Interviewer: How does the starting design sit on its target, a CMP/dCMP-type deaminase domain-containing protein from Tylenchomorpha?

Target: MTKLEDLSEFDQKMFNEAHNTAVRALECNEVPVGCVFVYKGEIIGRGHNDVNRMCNPTLHAEIVAVEDVTRWCESNKKDLNEVFSNCDVYVNLEPCCMCSSALYQLKVKRVIFGAPNERFGGMGSVMSNDDFKHTSTIRIIPNVDVERPIQLLRDFYKQENPFAPEEKRKTRNKLPAREGVE

Starting 65-residue minibinder: MTQEEKEELFKQVFPDSFEVYEKLKKKGGNMSPKEQELYDELFSYIQTLADRAERGDTDLINLFQ

Predicted structure:
Amino acid sequence: MTKLEDLSEFDQKMFNEAHNTAVRALECNEVPVGCVFVYKGEIIGRGHNDVNRMCNPTLHAEIVAVEDVTRWCESNKKDLNEVFSNCDVYVNLEPCCMCSSALYQLKVKRVIFGAPNERFGGMGSVMSNDDFKHTSTIRIIPNVDVERPIQLLRDFYKQENPFAPEEKRKTRNKLPAREGVE
Amino acid sequence: MTQEEKEELFKQVFPDSFEVYEKLKKKGGNMSPKEQELYDELFSYIQTLADRAERGDTDLINLFQ
Repeated sequence: MTKLEDLSEFDQKMFNEAHNTAVRALECNEVPVGCVFVYKGEIIGRGHNDVNRMCNPTLHAEIVAVEDVTRWCESNKKDLNEVFSNCDVYVNLEPCCMCSSALYQLKVKRVIFGAPNERFGGMGSVMSNDDFKHTSTIRIIPNVDVERPIQLLRDFYKQENPFAPEEKRKTRNKLPAREGVE
Repeated sequence: MTQEEKEELFKQVFPDSFEVYEKLKKKGGNMSPKEQELYDELFSYIQTLADRAERGDTDLINLFQ
């Protein structure tokens, strides 16, 4: 387990940006996951979960951020492969299997993630590198500052989700087992 | 789109994630409750990606192809 202060000051700052982005998701009644893509010292893509608002299960923080990077690349006339392969990705929750697949395919340079995603995580929890057939050289720094992401998840699951179907909205579970959900 | 076409699209875009889905699908009724949750989640991603494509929203699809 890595404490936030064990990172460089720049990495701490960027992880805090992902955390703040996750807080905005919570304010929007989304699962509080936030993600930033950093290229050459600058944030060039940002996203938080947008699943409930858009009724689109694929709009996880990482996918939203990837699409934001794509727009940045178009606007700045940059090659997508060159940019993604030099990105550091900061996300407060371990990417799910879909998002992990995307990040491996984009060959991002480094992924720094917060809390484990015990239910759907593709970077050590449910699936690991051995389960994915890829030759990725991604440097993964797992489980950074786990307590804050877990608290955000607890806060989210204590409130009723106004977009959830009635039969699924039944509990404000305080269970640690839910802190892996993206 | 047919279900086979939706699955082929998802495989082209997210091949590693599709492999997870396919392994779970082969287990069928032998899936644990946690595996069933993951299967259902991946199935919803397959359906949603296809719905995006049918509406002309191909940004993700184009990125990986």

Designer: All structures and binding changes here are computed, with no confirming measurements. The binder's Phe14, Pro15 and Phe64 cover a target helix bearing Met98, Ala102 and Gln105. Its third helix stretches from the target's Arg119 and Phe120 to the loop around Pro57.

Interviewer: The first step swaps the binder's Ser17 to Tyr and Tyr45 to Met. Serine grazes target Cys97, Met98, Ser101 and Phe132; tyrosine lies against Pro57, Thr58 and Met98 and hydrogen-bonds to His60. Is predicted binding stronger or weaker?

Designer: Far weaker, with no reliable pose. Tyrosine may be too bulky at 17, but the swaps cannot be judged separately.

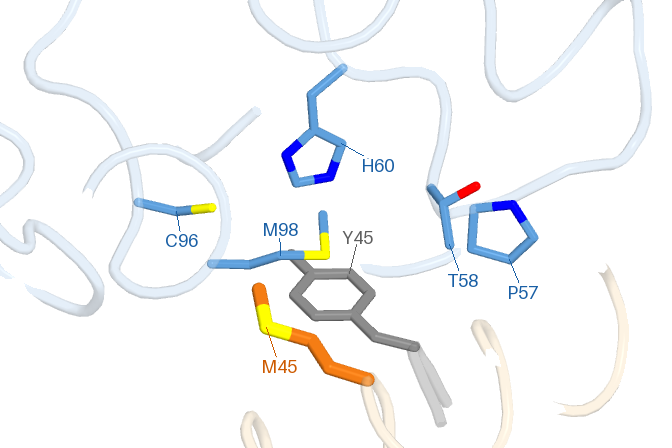
Tyr45 to Met near target Pro57, His60 and Met98, with the old side chain gray, the new orange and target residues blue. Each close-up shows one of several predicted models, with close polar atoms joined by dashes; the text counts only contacts that most of the models share.

Interviewer: Take Glu37 to Tyr with Ala53 to Ile. Glutamate forms a salt bridge with target Arg119; alanine makes no lasting contact. Is this a predicted downgrade from the running best?

Designer: Yes, a downgrade, and the binder's placement becomes uncertain. Losing the charge pair is a plausible cause, though isoleucine could contribute.

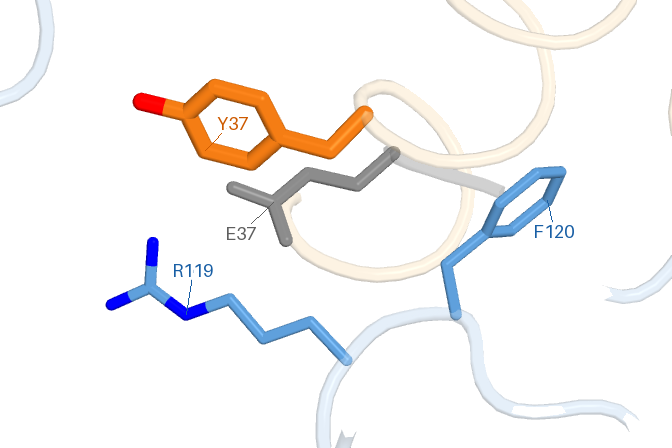
Glu37 to Tyr beside target Arg119 and Phe120.

Interviewer: Would Glu19 to Ala with Phe64 to Trp leave binding unaffected? Glutamate brushes target Lys133, while phenylalanine rests on Ala102, Gln105 and Leu106.

Designer: No, predicted binding drops sharply, and no dependable pose emerges. The larger tryptophan ring may not fit against that helix, although its effect is not isolated.

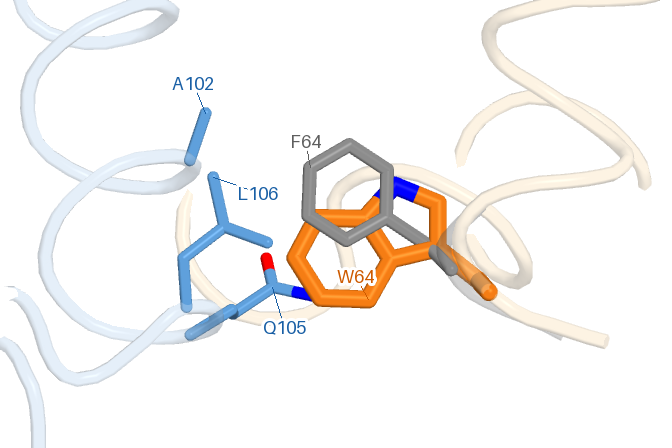
Phe64 to Trp beside target Ala102, Gln105 and Leu106.

Interviewer: Consider Phe14 to Met with Pro15 to Asp. Phenylalanine contacts target Met98 and Ala102, and proline contacts Gln105. Stronger or weaker?

Designer: Far weaker in the prediction, without a settled pose. Giving up both a flat aromatic ring and proline's backbone constraint probably loosens this segment.

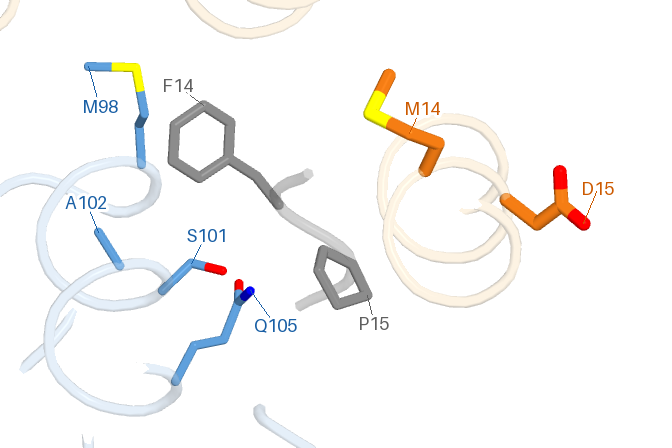
Phe14 to Met and Pro15 to Asp, laid onto the earlier pose near target Met98, Ala102 and Gln105.

Interviewer: What about Ser17 to Glu alone, where serine skims target Cys97, Met98, Ser101 and Phe132? Should we expect a downgrade?

Designer: Yes, a large predicted downgrade, with no trustworthy pose. I infer that this mostly nonpolar spot has little room for a long side chain, especially a charged one that must shed water.

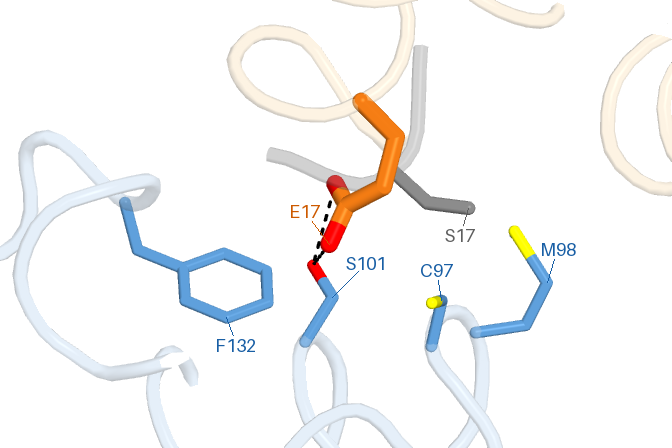
Ser17 to Glu among target Cys97, Met98, Ser101 and Phe132.

Interviewer: Is it true that Leu49 to Val with Phe64 to Pro leaves binding unchanged? Leucine just reaches target Thr58; phenylalanine covers Ala102, Gln105 and Leu106.

Designer: No, computed binding falls steeply and the pose is unresolved, so the start remains the running best. Proline removes the aromatic surface and may distort the binder's fourth helix, though valine could also cost something.

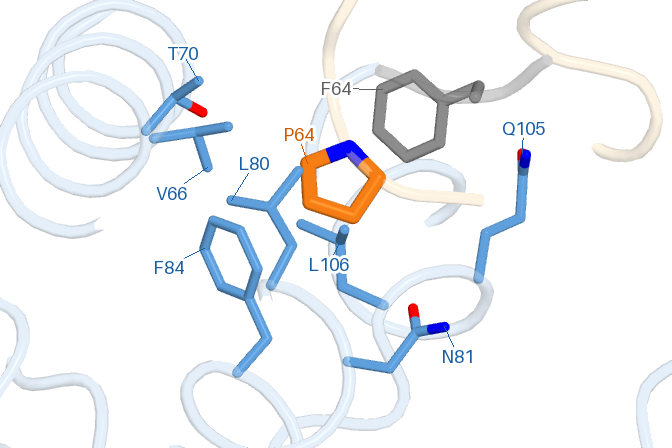
Phe64 to Pro, laid onto the earlier pose near target Phe84, Gln105 and Leu106.

Interviewer: Now Asp16 to Leu and Glu19 to Asp. The original aspartate leans on target Phe132, and the glutamate brushes Lys133. Stronger or weaker?

Designer: Neither; predicted binding is about equal, and the swaps are not kept. Leucine touches target Phe132 and Thr135, while position 19 has no persistent contact. The binder's Asp59 also comes near the target's Glu67, and their repulsion might offset any added packing.

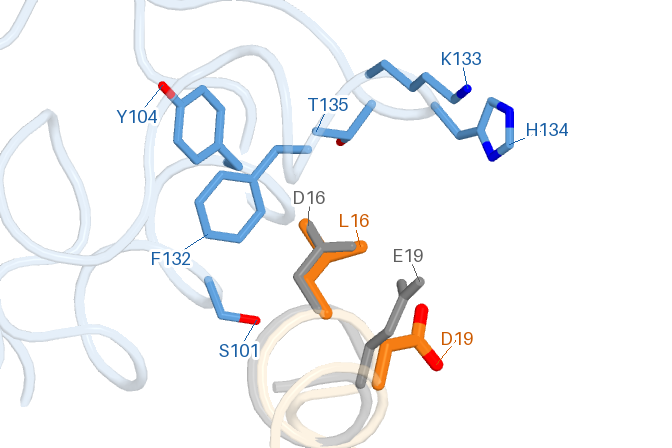
Asp16 to Leu and Glu19 to Asp near target Phe132, Lys133 and Thr135.

Interviewer: This step pairs Tyr45 to Gln with Asp59 to Met. Tyrosine contacts target Pro57, Thr58 and Met98 and hydrogen-bonds to His60; aspartate has no regular partner. Is that a downgrade?

Designer: No, a large predicted upgrade, and the new running best. Glutamine keeps only target Pro57 and Met98, while methionine lies along Glu67, Thr70 and Arg71. Elsewhere, binder Phe14 reaches target Ile63, binder Leu63 reaches target Leu80, and binder Asp16 gains a backbone hydrogen bond to target Ser101. Replacing an acid near the target's Glu67 with a flexible nonpolar chain plausibly helps, but neither swap can take sole credit.

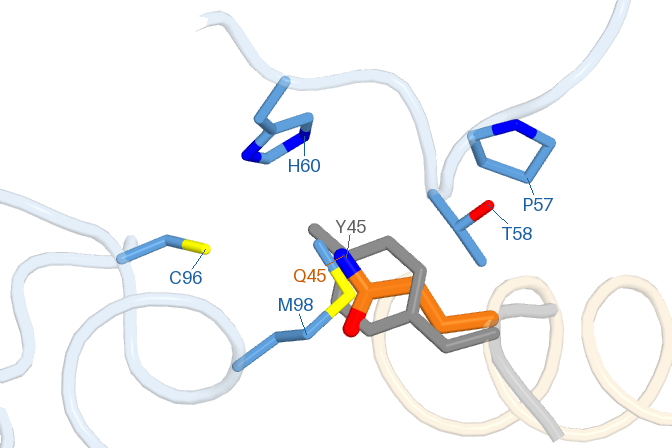
Tyr45 to Gln beside target Pro57, Thr58, His60 and Met98.

Interviewer: On that design, would Asp16 to Phe with Ser17 to Ala leave binding unaffected? Aspartate now touches target Ser101 and Phe132; serine meets Cys97 and hydrogen-bonds to the Met98 backbone.

Designer: No, predicted binding rises, and both swaps carry forward. Phenylalanine retains those contacts and adds target Tyr104. Alanine stays against target Cys97 and makes a backbone hydrogen bond to Ser101. An aromatic ring among aromatics, beside a small nonpolar residue, seems to suit this patch, though their shares are unknown.

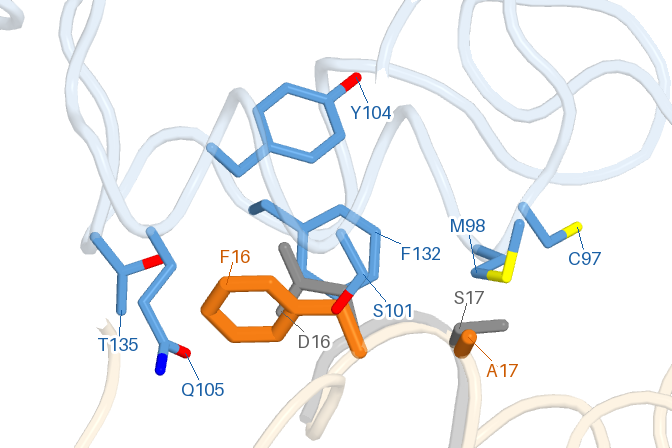
Asp16 to Phe and Ser17 to Ala near target Cys97, Ser101, Tyr104 and Phe132.

Interviewer: Leu38 to Phe changes a residue resting on target Phe120 and Val126. Which word fits, stronger or weaker?

Designer: Weaker, as modelled. The ring keeps both partners and adds target Cys97, so the contacts alone do not explain the loss. Leucine stays.

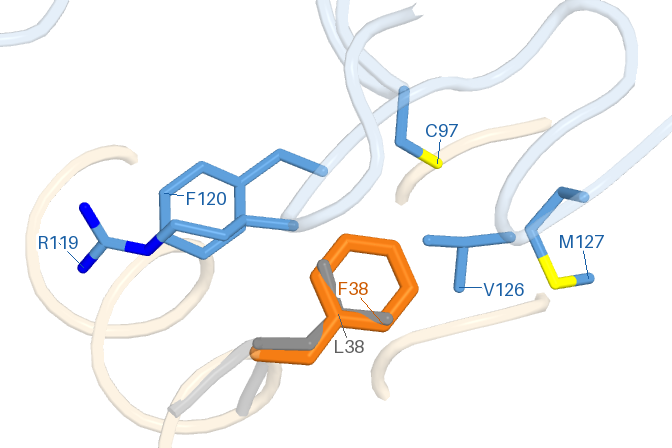
Leu38 to Phe beside target Cys97, Phe120 and Val126.

Interviewer: Should Phe14 to Val with Glu19 to Asp count as a downgrade? Phenylalanine now sits against target Ile63, Met98, Ser101 and Ala102, while glutamate grazes Phe132.

Designer: Yes, a severe predicted downgrade, with a different pose. Valine only brushes target Thr58 and Met98, while aspartate hydrogen-bonds to Ser101. Glu19 to Asp also appears in the earlier neutral pair, so I suspect valine is too short to fill the ring's space.

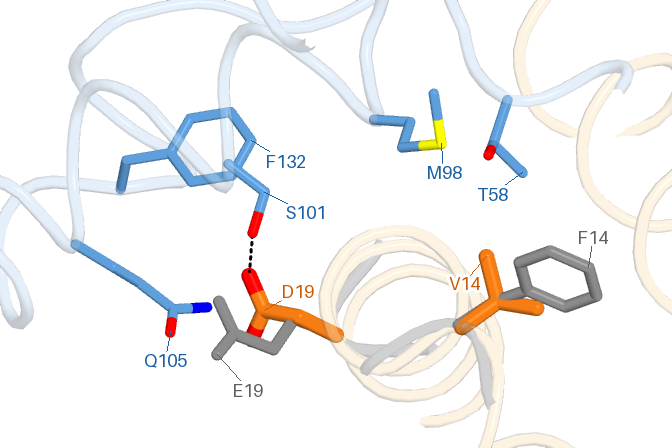
Phe14 to Val and Glu19 to Asp near target Thr58, Met98 and Ser101, with the old binder laid onto the new pose.

Interviewer: Gly28 to Ser alters a binder loop with no sustained target contact. Is binding unaffected?

Designer: Yes, essentially unaffected in the prediction. Serine finds no lasting partner either, which probably explains it. The running best keeps glycine.

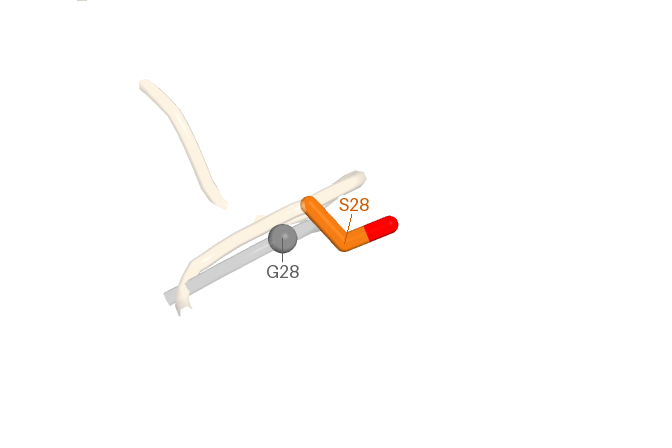
Gly28 to Ser, with no target residue close enough to draw.

Interviewer: How about Phe14 to Met with Ser44 to Ile? The ring meets target Ile63, Met98, Ser101 and Ala102; serine lightly touches Pro57. Stronger or weaker?

Designer: Predicted to be far weaker, with no convincing pose. Isoleucine may contribute, but every variant replacing the binder's Phe14 fares badly, suggesting that its ring matters.

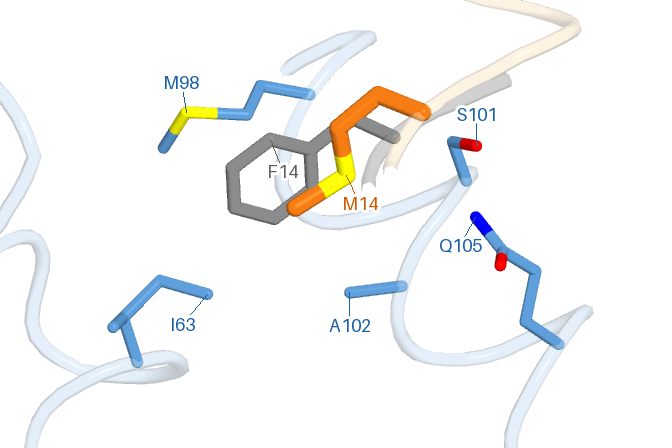
Phe14 to Met among target Ile63, Met98, Ser101 and Ala102.

Interviewer: Pro15 to Tyr replaces the proline lying against target Gln105. Is it a downgrade from the running best?

Designer: Yes, a large computed downgrade, and the binder has no clear placement. Proline may shape the start of the binder's second helix while fitting where tyrosine cannot. That also agrees with the earlier pair containing aspartate here.

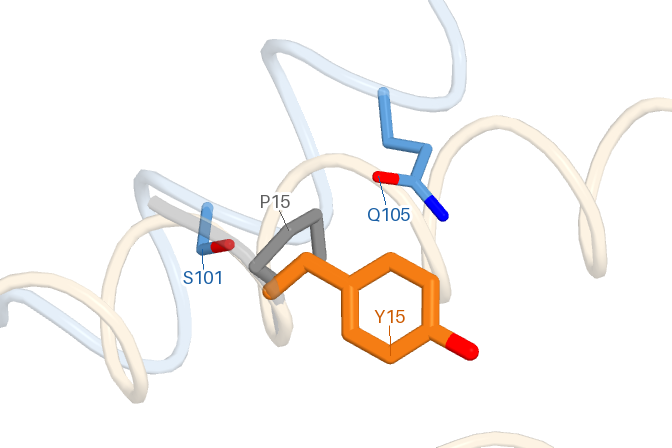
Pro15 to Tyr, laid onto the earlier pose near target Ser101 and Gln105.

Interviewer: Would Thr48 to Gly leave binding as it is? Threonine sits in the binder's third helix, against target Asn56, Pro57 and Thr58.

Designer: No, binding is expected to rise, making this the running best. Glycine forms a backbone hydrogen bond to target Asn56, which binder Arg52 now also touches, and binder Phe16 reaches target Gln105. Glycine usually destabilizes helices, but removing the side chain may let this one settle closer to the target loop.

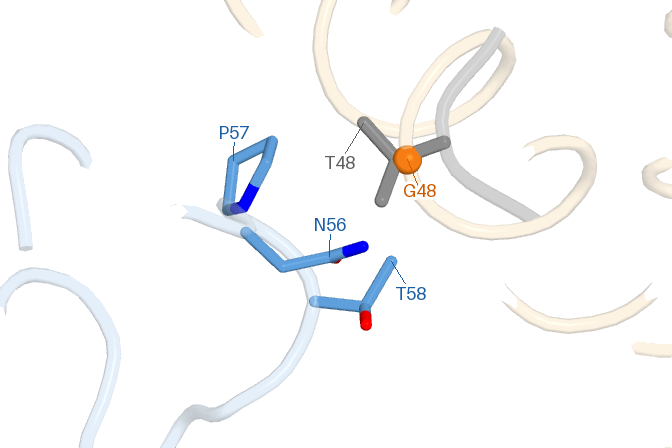
Thr48 to Gly beside target Asn56, Pro57 and Thr58.

Interviewer: Which design comes out best overall?

Designer: The one combining Asp16 to Phe, Ser17 to Ala, Tyr45 to Gln, Thr48 to Gly and Asp59 to Met. It has a confidently modelled interface and is predicted to bind far better than the start.

Its sequence: MTQEEKEELFKQVFPFAFEVYEKLKKKGGNMSPKEQELYDELFSQIQGLADRAERGDTMLINLFQ

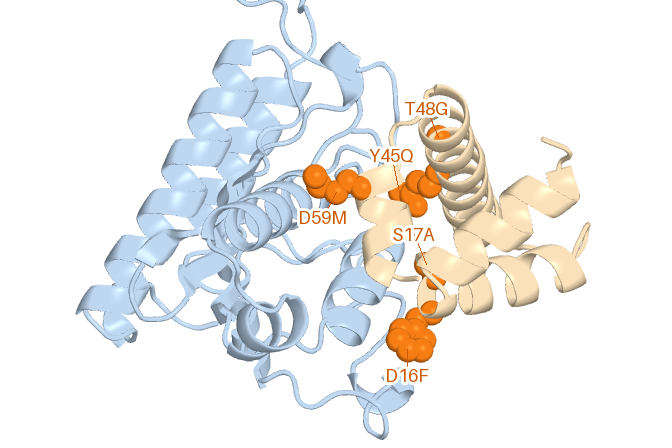
The final complex, with the target pale blue, the binder pale orange and side chains that differ from the start as orange spheres.

Interviewer: What does this target want from a binder?

Designer: The predictions favor phenylalanines at binder positions 14 and 64 and proline at 15, against the target helix around Ala102 and Gln105. Beside them, they favor an aromatic at 16, facing target Tyr104 and Phe132, paired with a small residue at 17.

Along the binder's third helix, they favor glutamate at 37 opposite target Arg119, leucine at 38 against target Phe120, and glycine at 48 by target Asn56. Binder Arg52, never varied, keeps a salt bridge to target Glu67. Glutamine at 45 and methionine at 59 are favored together.

They argue against bulk or negative charge at 17, tyrosine at 15 and phenylalanine at 38. They also discourage replacing the binder's Phe14, Glu37 or Phe64, although that evidence comes entirely from paired swaps.